# Side-chain substitutions in a minibinder against the aspartate carbamoyltransferase regulatory chain

The site on the aspartate carbamoyltransferase regulatory chain posed a mixed chemical problem: a strand offered backbone hydrogen bonds, while nearby helices and loops set aliphatic side chains beside charged ones. All structures and binding effects described here were model predictions, and experiments might differ.

Target sequence: MSKKEQHTTLQVPAIEHGTVIDHIPSHATLTVVKILSVLEDLVTIGINLSSHVMGRKGVVKIANRKLSPDEVAKIAIIAPRATLSIIESYEVVKKYTVTPPDVVEGIVRCVNPSCITNHETVRTRFSVAKAEDGGLRLRCAYCERAYDQEEIEIV

Starting binder, 93 residues: QPAPYSMIITIRAERRPGGQVEIIIEIQFGNPENKEEARELFDEAIDIAEELVRRLLRGRRRIRREEEAPDSDNGRLPDYIFRVRFRFRDRDQ

Predicted complex (target, then binder):
């Protein structure tokens, strides 16, 4: 009994400087990693960790890097309740919950195969709203189809 | 019902002389009794690492992975720790 708990209780090591993305739904953790634009330093990924907030979570720690506004917007779509912590000298100097923007451009691909954005060089544009179930709902500005956040693709 | 396992993936990129990039991946599992279930996640982590390397080296199609097998010497590491070292070479440099 204690042996199994010892092996299943993992903690992601602290970083001295960088960014921590916490409270990611476990199924979305690797998707968050895929949106990173550049891998220049250490990235540590905790998957399916225990969480008091959500039962199971993902964590991504990125050494010596701040996220761009585009990266933050993508994370807010993928994991709208995630938190971001800026770390300096092993201390959290800023922490906030991501806020999905009202409109996103160029970061979401329309999954309607007939949408003109999939056939021409046109920057996508989606309006974003909260759905009644606490997720997000996105509407394409070109084909006007609406999608739940699980149905869309991040570019 | 999903199998509840925890995992830590550490990915480090090291730039080498001649335009090579070495990616070191270490995976630690929190449930060694589910090694078969963890293999699928390990394979997914490898795919993610390859995609991240491709993005790091964007536009360089001559990159090759030279080392892909983990050192699975069970005498060296616990059953729940695997280490894989990938070496990618940019032949345009």
């Amino acid at each position: 009994m204690s042996k199994k708990e010892q092996h299943t209780t993992l903690q992601v090591p602290a970083i001295e400087h960088g960014t921590v993305i916490d409270h990611i739904p476990s199924h979305a953790t690797l998707t968050v990693v895929k949106i990173l634009s550049v891998l220049e330093d250490l990235v540590t990924i905790g998957i399916n960790l225990s969480s008091h907030v959500m039962g199971r979570k993902g964590v991504v720690k990125i050494a010596n890097r701040k996220l761009s506004p585009d990266e933050v917007a993508k994370i807010a779509i993928i994991a709208p309740r995630a938190t971001l912590s800026i770390i300096e000298s092993y201390e959290v100097v800023k922490k906030y919950t991501v806020t999905p923007p009202d409109v996103v451009e160029g970061i979401v691909r329309c999954v309607n195969p007939s949408c003109i954005t999939n056939h021409e060089t046109v920057r996508t544009r989606f309006s974003v709203a909260k759905a009644e179930d606490g997720g997000l709902r996105l509407r394409c500005a070109y084909c006007e189809r609406a999608y739940d956040q699980e149905e869309i693709e991040i570019v | 019902q999903p199998a509840p396992y925890s995992m830590i993936i550490t990915i480090r990129a090291e730039r080498r002389p001649g335009g090579q990039v070495e990616i070191i991946i270490e995976i630690q599992f929190g449930n060694p009794e589910n090694k078969e279930e963890a293999r699928e996640l390990f394979d997914e982590a490898i795919d993610i690492a390859e995609e991240l390397v491709r993005r790091l080296l964007r536009g360089r199609r001559r990159i090759r992975r030279e080392e892909e097998a983990p050192d699975s010497d069970n005498g060296r590491l616990p059953d729940y720790i695997f280490r894989v070292r990938f070496r990618f070479r940019d032949r345009d440099q």

The binder's first strand paired with target V43, I45 and I47, and its first helix lay against target L30, K34 and L39. Each round altered the parent, the best design up to that point. Substitutions always refer to the binder.

## Round 1

I8P+I48R+L52M was expected to hurt severely, and no reliable complex was modelled. Binder I8 had packed on target L10, Q11 and V12, and I48 on target L30 and K34. Proline can disrupt a strand, and arginine brought charge to a nonpolar contact, so either could have been responsible.

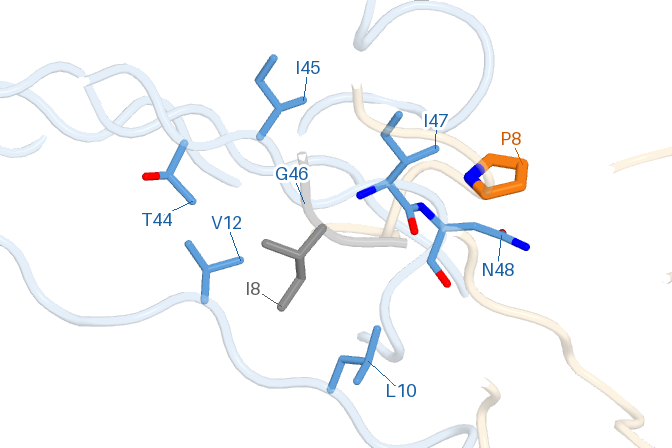
I8P, overlaid on the parent's pose near target L10, V12 and I47, with the old side chain gray, the new one orange and target residues blue. Here and below, any dashes link polar atoms that lie close in one sampled model; some don't hold up in repeat predictions, and the text doesn't count them.

## Round 2

I9K+I11L+R55Y+Y80H ranked lower. Binder I9 and I11 had hydrogen-bonded to the target strand while packing on target I45 and L39, respectively. The variant's placement was uncertain, but a lysine facing I45 was a plausible liability.

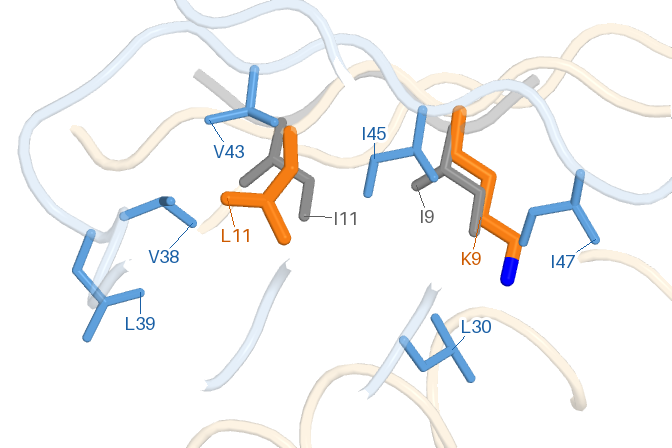
I9K and I11L with target L39, V43 and I45.

## Round 3

I11R+R15K was less likely to bind, by the model, and gave no dependable pose. Binder R15 had lacked a steady contact, so suspicion fell on the charge replacing I11 against target L39.

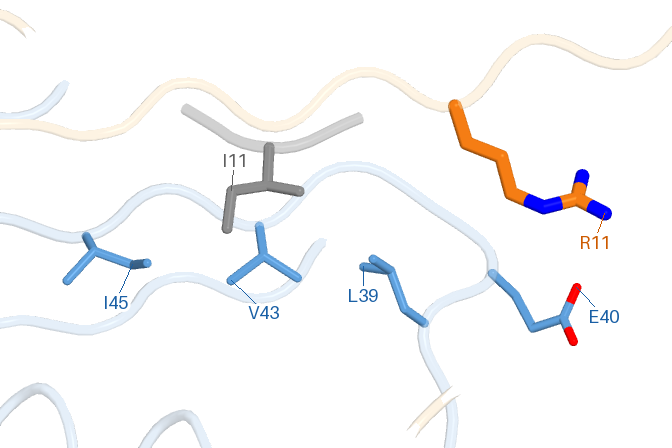
I11R on the parent's pose, near target L39, E40 and V43.

## Round 4

With I11V+L52I, the modelled interface deteriorated. Valine kept the backbone bond to target V43 but lost the packing on L39, presumably through its shorter reach. Binder I52 and R55 gained contact with target L30, while binder Y5 lost its bond to target N48.

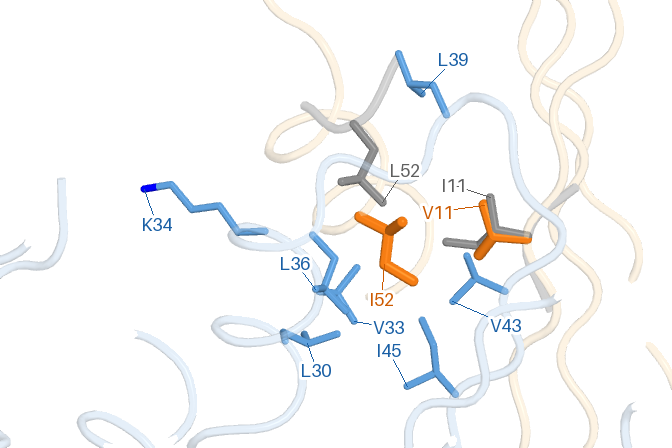
I11V and L52I with target L30, L39 and V43.

## Round 5

M7E+N31F was expected to reduce affinity sharply, and the binder could not be placed with confidence. Binder M7 had both hydrogen-bonded to and packed on target I47, whereas N31 had only grazed the target. A carboxylate against isoleucine seemed the likelier cause.

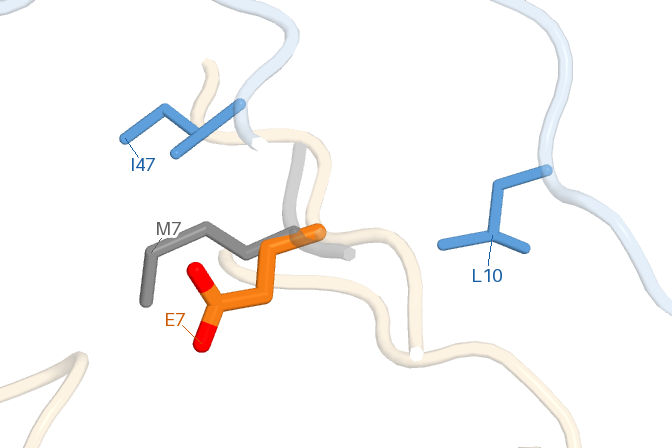
M7E with target L10 and I47.

## Round 6

Q28H+E44K+R55K+Y80F ranked below the parent. Binder position 28 loosened its contact with target L10, and positions 44 and 80 lost theirs with target L30 and H7. Binder K55 packed on target K34, where arginine had hydrogen-bonded to the backbone. These small losses may have added up.

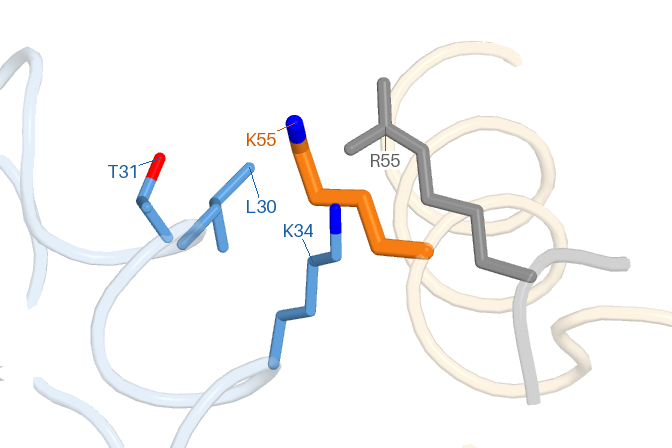
R55K near target L30, T31 and K34, with the parent overlaid on the new pose.

## Round 7

I9F+T10R+G30L was expected to hurt and produced no trustworthy pose. Binder I9 had packed on target I45, and T10 on target L42. Two bulkier neighbours may have crowded the paired strands, although G30L could also have contributed.

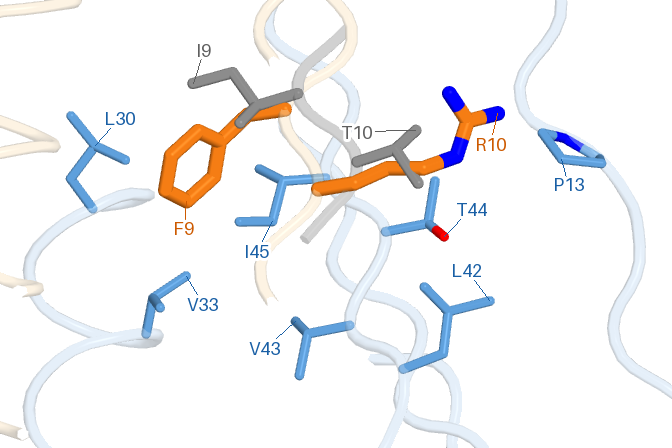
I9F and T10R with target L42, T44 and I45.

## Round 8

P4N+T10I+A13R+G30R was expected to enhance affinity and replaced the starting design as parent. Binder R13 exchanged alanine's packing on target L39 for a hydrogen bond to the backbone of target E40. Binder R30 reached target L10, which binder Q28 released, and binder L52 gained packing on target L39.

The new N4 and I10 made only marginal contact. The arginines' long reach may therefore have supplied the benefit, though neither was tested alone.

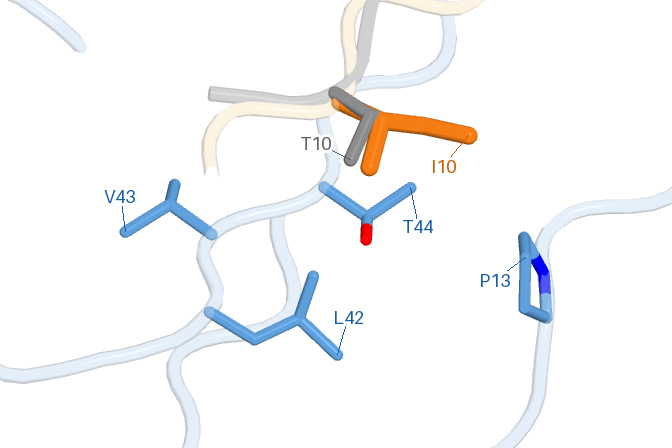
T10I with target P13, L42, V43 and T44.

## Round 9

The modelled interface improved with I48F+R55Q, which was carried forward. Binder F48 kept the contacts with target L30 and K34 and added V33, suggesting that the ring covered this helical patch more fully than isoleucine.

Position 55 gave up its hydrogen bond, by then to the backbone of target S37, so that bond appeared dispensable. Elsewhere, binder A3 gained a backbone bond to target N48.

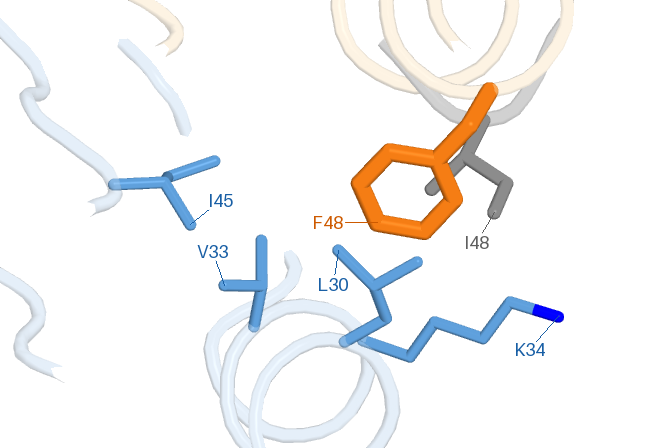
I48F with target L30, V33, K34 and I45.

## Round 10

N4Q+V53I ranked lower. Binder I53 gained packing on target L39 and Q4 stayed peripheral, but the bond from binder A3 to target N48 disappeared. The contacts offered no clear explanation.

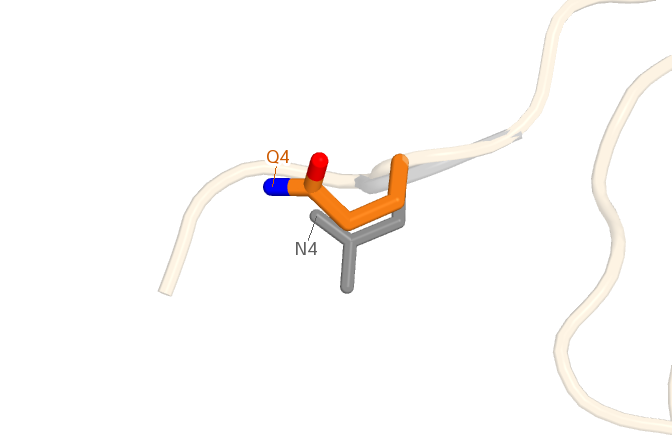
N4Q, with no target residue close enough to be drawn.

## Round 11

Y5I+R12Q+R13P+F48R was far less likely to bind, by the model. Binder positions 5 and 12 kept their contacts, but P13 lost the bond to target E40 and packed on D41 instead. Binder R48 retained only target L30.

A new salt bridge from binder R15 to target D41 did not compensate. As in round 1, a strand proline accompanied arginine at position 48, so their effects could not be separated.

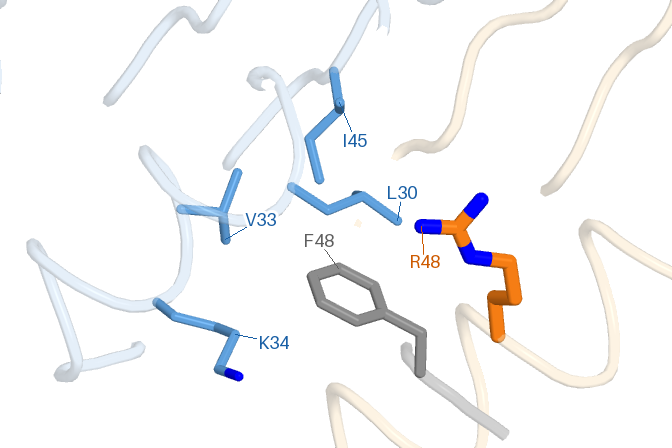
F48R with target L30, V33, K34 and I45.

## Round 12

R13Y+L56R+N74P was expected to help and became the parent. Binder Y13 hydrogen-bonded to the backbone of target L39 and packed along L39, E40 and D41. Binder R56 lost leucine's packing on target L39, and P74 made no steady contact. Tyrosine, offering both a broad ring and a polar group to this loop, was the most plausible source of the gain.

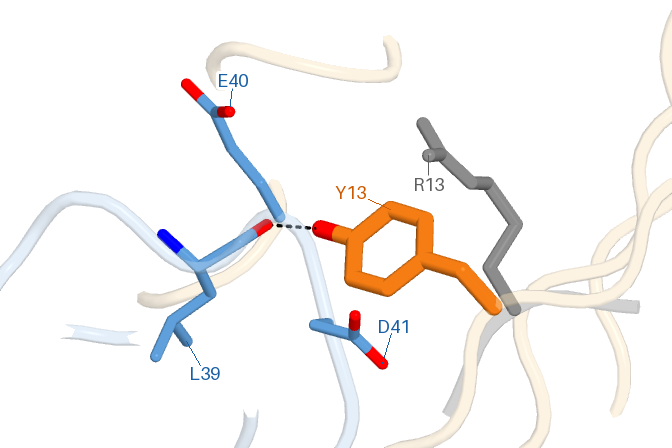
R13Y with target L39, E40 and D41.

## Round 13

A3M+K35P left the ranking essentially unchanged, and the parent was retained. Binder M3 kept the backbone bond to target N48, which required no particular side chain, and position 35 remained off the interface. A new salt bridge between binder R56 and target D41 brought no net advantage.

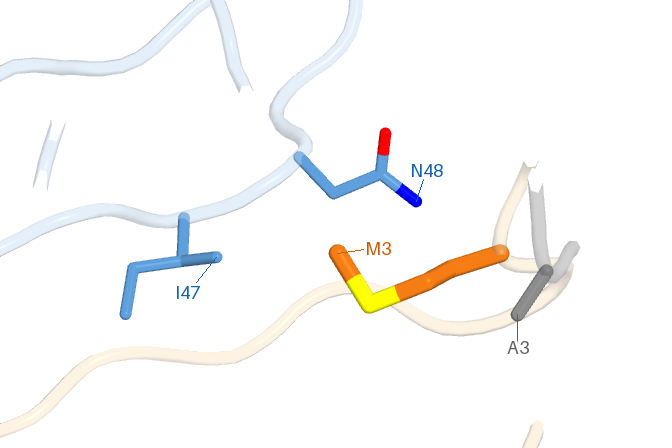
A3M with target I47 and N48.

## Round 14

N4K+Y5L+R30T+F48W was expected to reduce affinity. Binder L5 and T30 preserved their predecessors' contacts, but A3 lost its bond to target N48. Binder W48 reached target I45 and left K34, hinting that the larger ring fitted the patch differently.

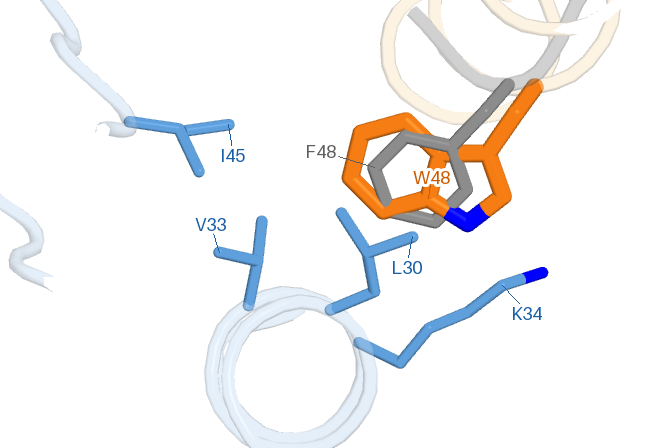
F48W with target L30, V33, K34 and I45.

## Round 15

The modelled interface deteriorated with S6A+I23L. Binder position 6 touched the target only lightly, and position 23 made no steady contact. Binder Y13 lost its packing on target D41, while binder E51 gained a salt bridge to target K34. Neither substitution obviously accounted for the decline.

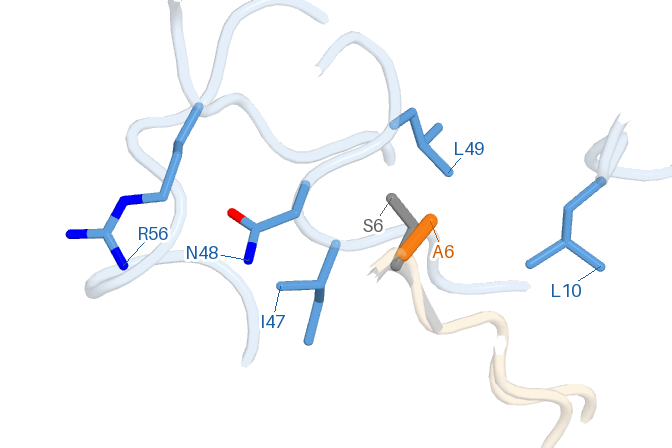
S6A with target L10, I47 and N48.

## Round 16

I9K+Y13F+Q28D ranked far lower, with no credible pose. Lysine again replaced the isoleucine facing target I45, phenylalanine lacked tyrosine's hydroxyl beside target L39, and aspartate placed charge near target L10. Any of the three could have contributed.

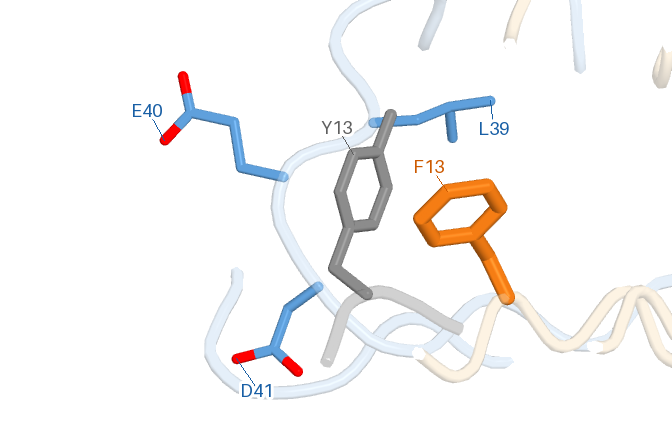
Y13F on the parent's pose, near target L39, E40 and D41.

## Round 17

Q28D+I81L was expected to hurt greatly. Binder D28 hydrogen-bonded to the backbone of target L10, and binder L81, I10 and E26 also packed on that residue. However, binder I8 lost target L10 and V12, and binder R30 lost target L10. This target loop apparently rearranged into a less favorable fit.

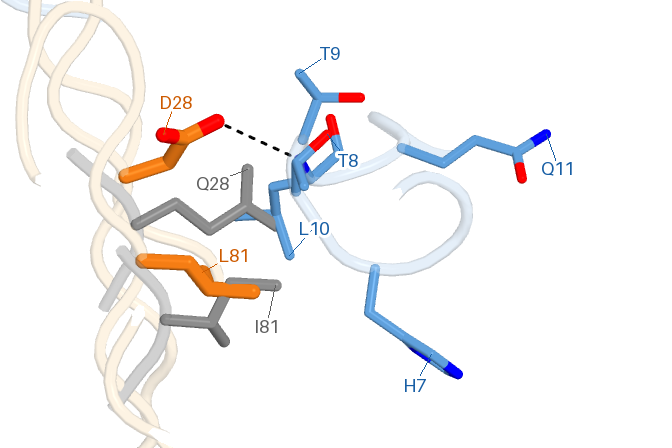
Q28D and I81L with target H7, T8, T9, L10 and Q11.

## What the predictions favored

The best design came from round 12 and carried P4N+T10I+A13Y+G30R+I48F+R55Q+L56R+N74P. It ranked far above the start, with a confidently predicted interface.

Final binder: QPANYSMIIIIRYERRPGGQVEIIIEIQFRNPENKEEARELFDEAIDFAEELVRQRLRGRRRIRREEEAPDSDPGRLPDYIFRVRFRFRDRDQ

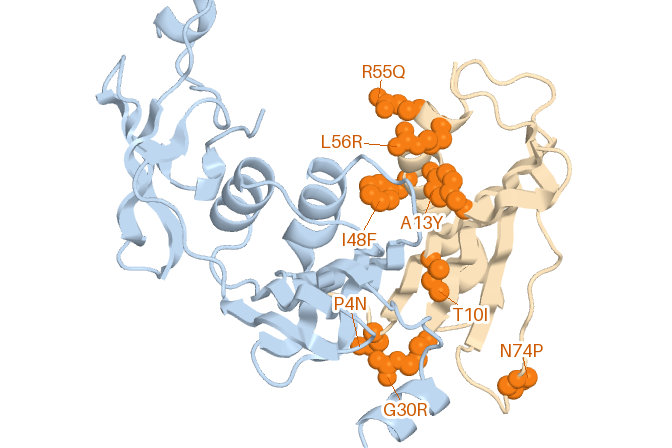
The final complex, with the target pale blue, the binder pale orange and side chains differing from the start as orange spheres.

The predictions favored a binder strand paired with target V43, I45 and I47, bearing methionine at position 7 and isoleucine at 8, 9 and 11. Backbone bonds from binder positions 3 and 5 to target N48 extended this pairing. Around it, the preferred design placed phenylalanine at 48 on target L30, V33 and K34, tyrosine at 13 along target L39 to D41, and arginine at 30 beside binder I8 on target L10. Most of these preferences were inferred from combined substitutions.

The predictions argued against charge at binder positions 7, 9, 11 and 48, proline in the first strand, and aspartate at 28. Even conservative replacements at 11, and tryptophan at 48, appeared only in lower-ranked designs. Added salt bridges never sufficed to raise the ranking, so the model appeared to favor preserving strand pairing and close nonpolar packing first.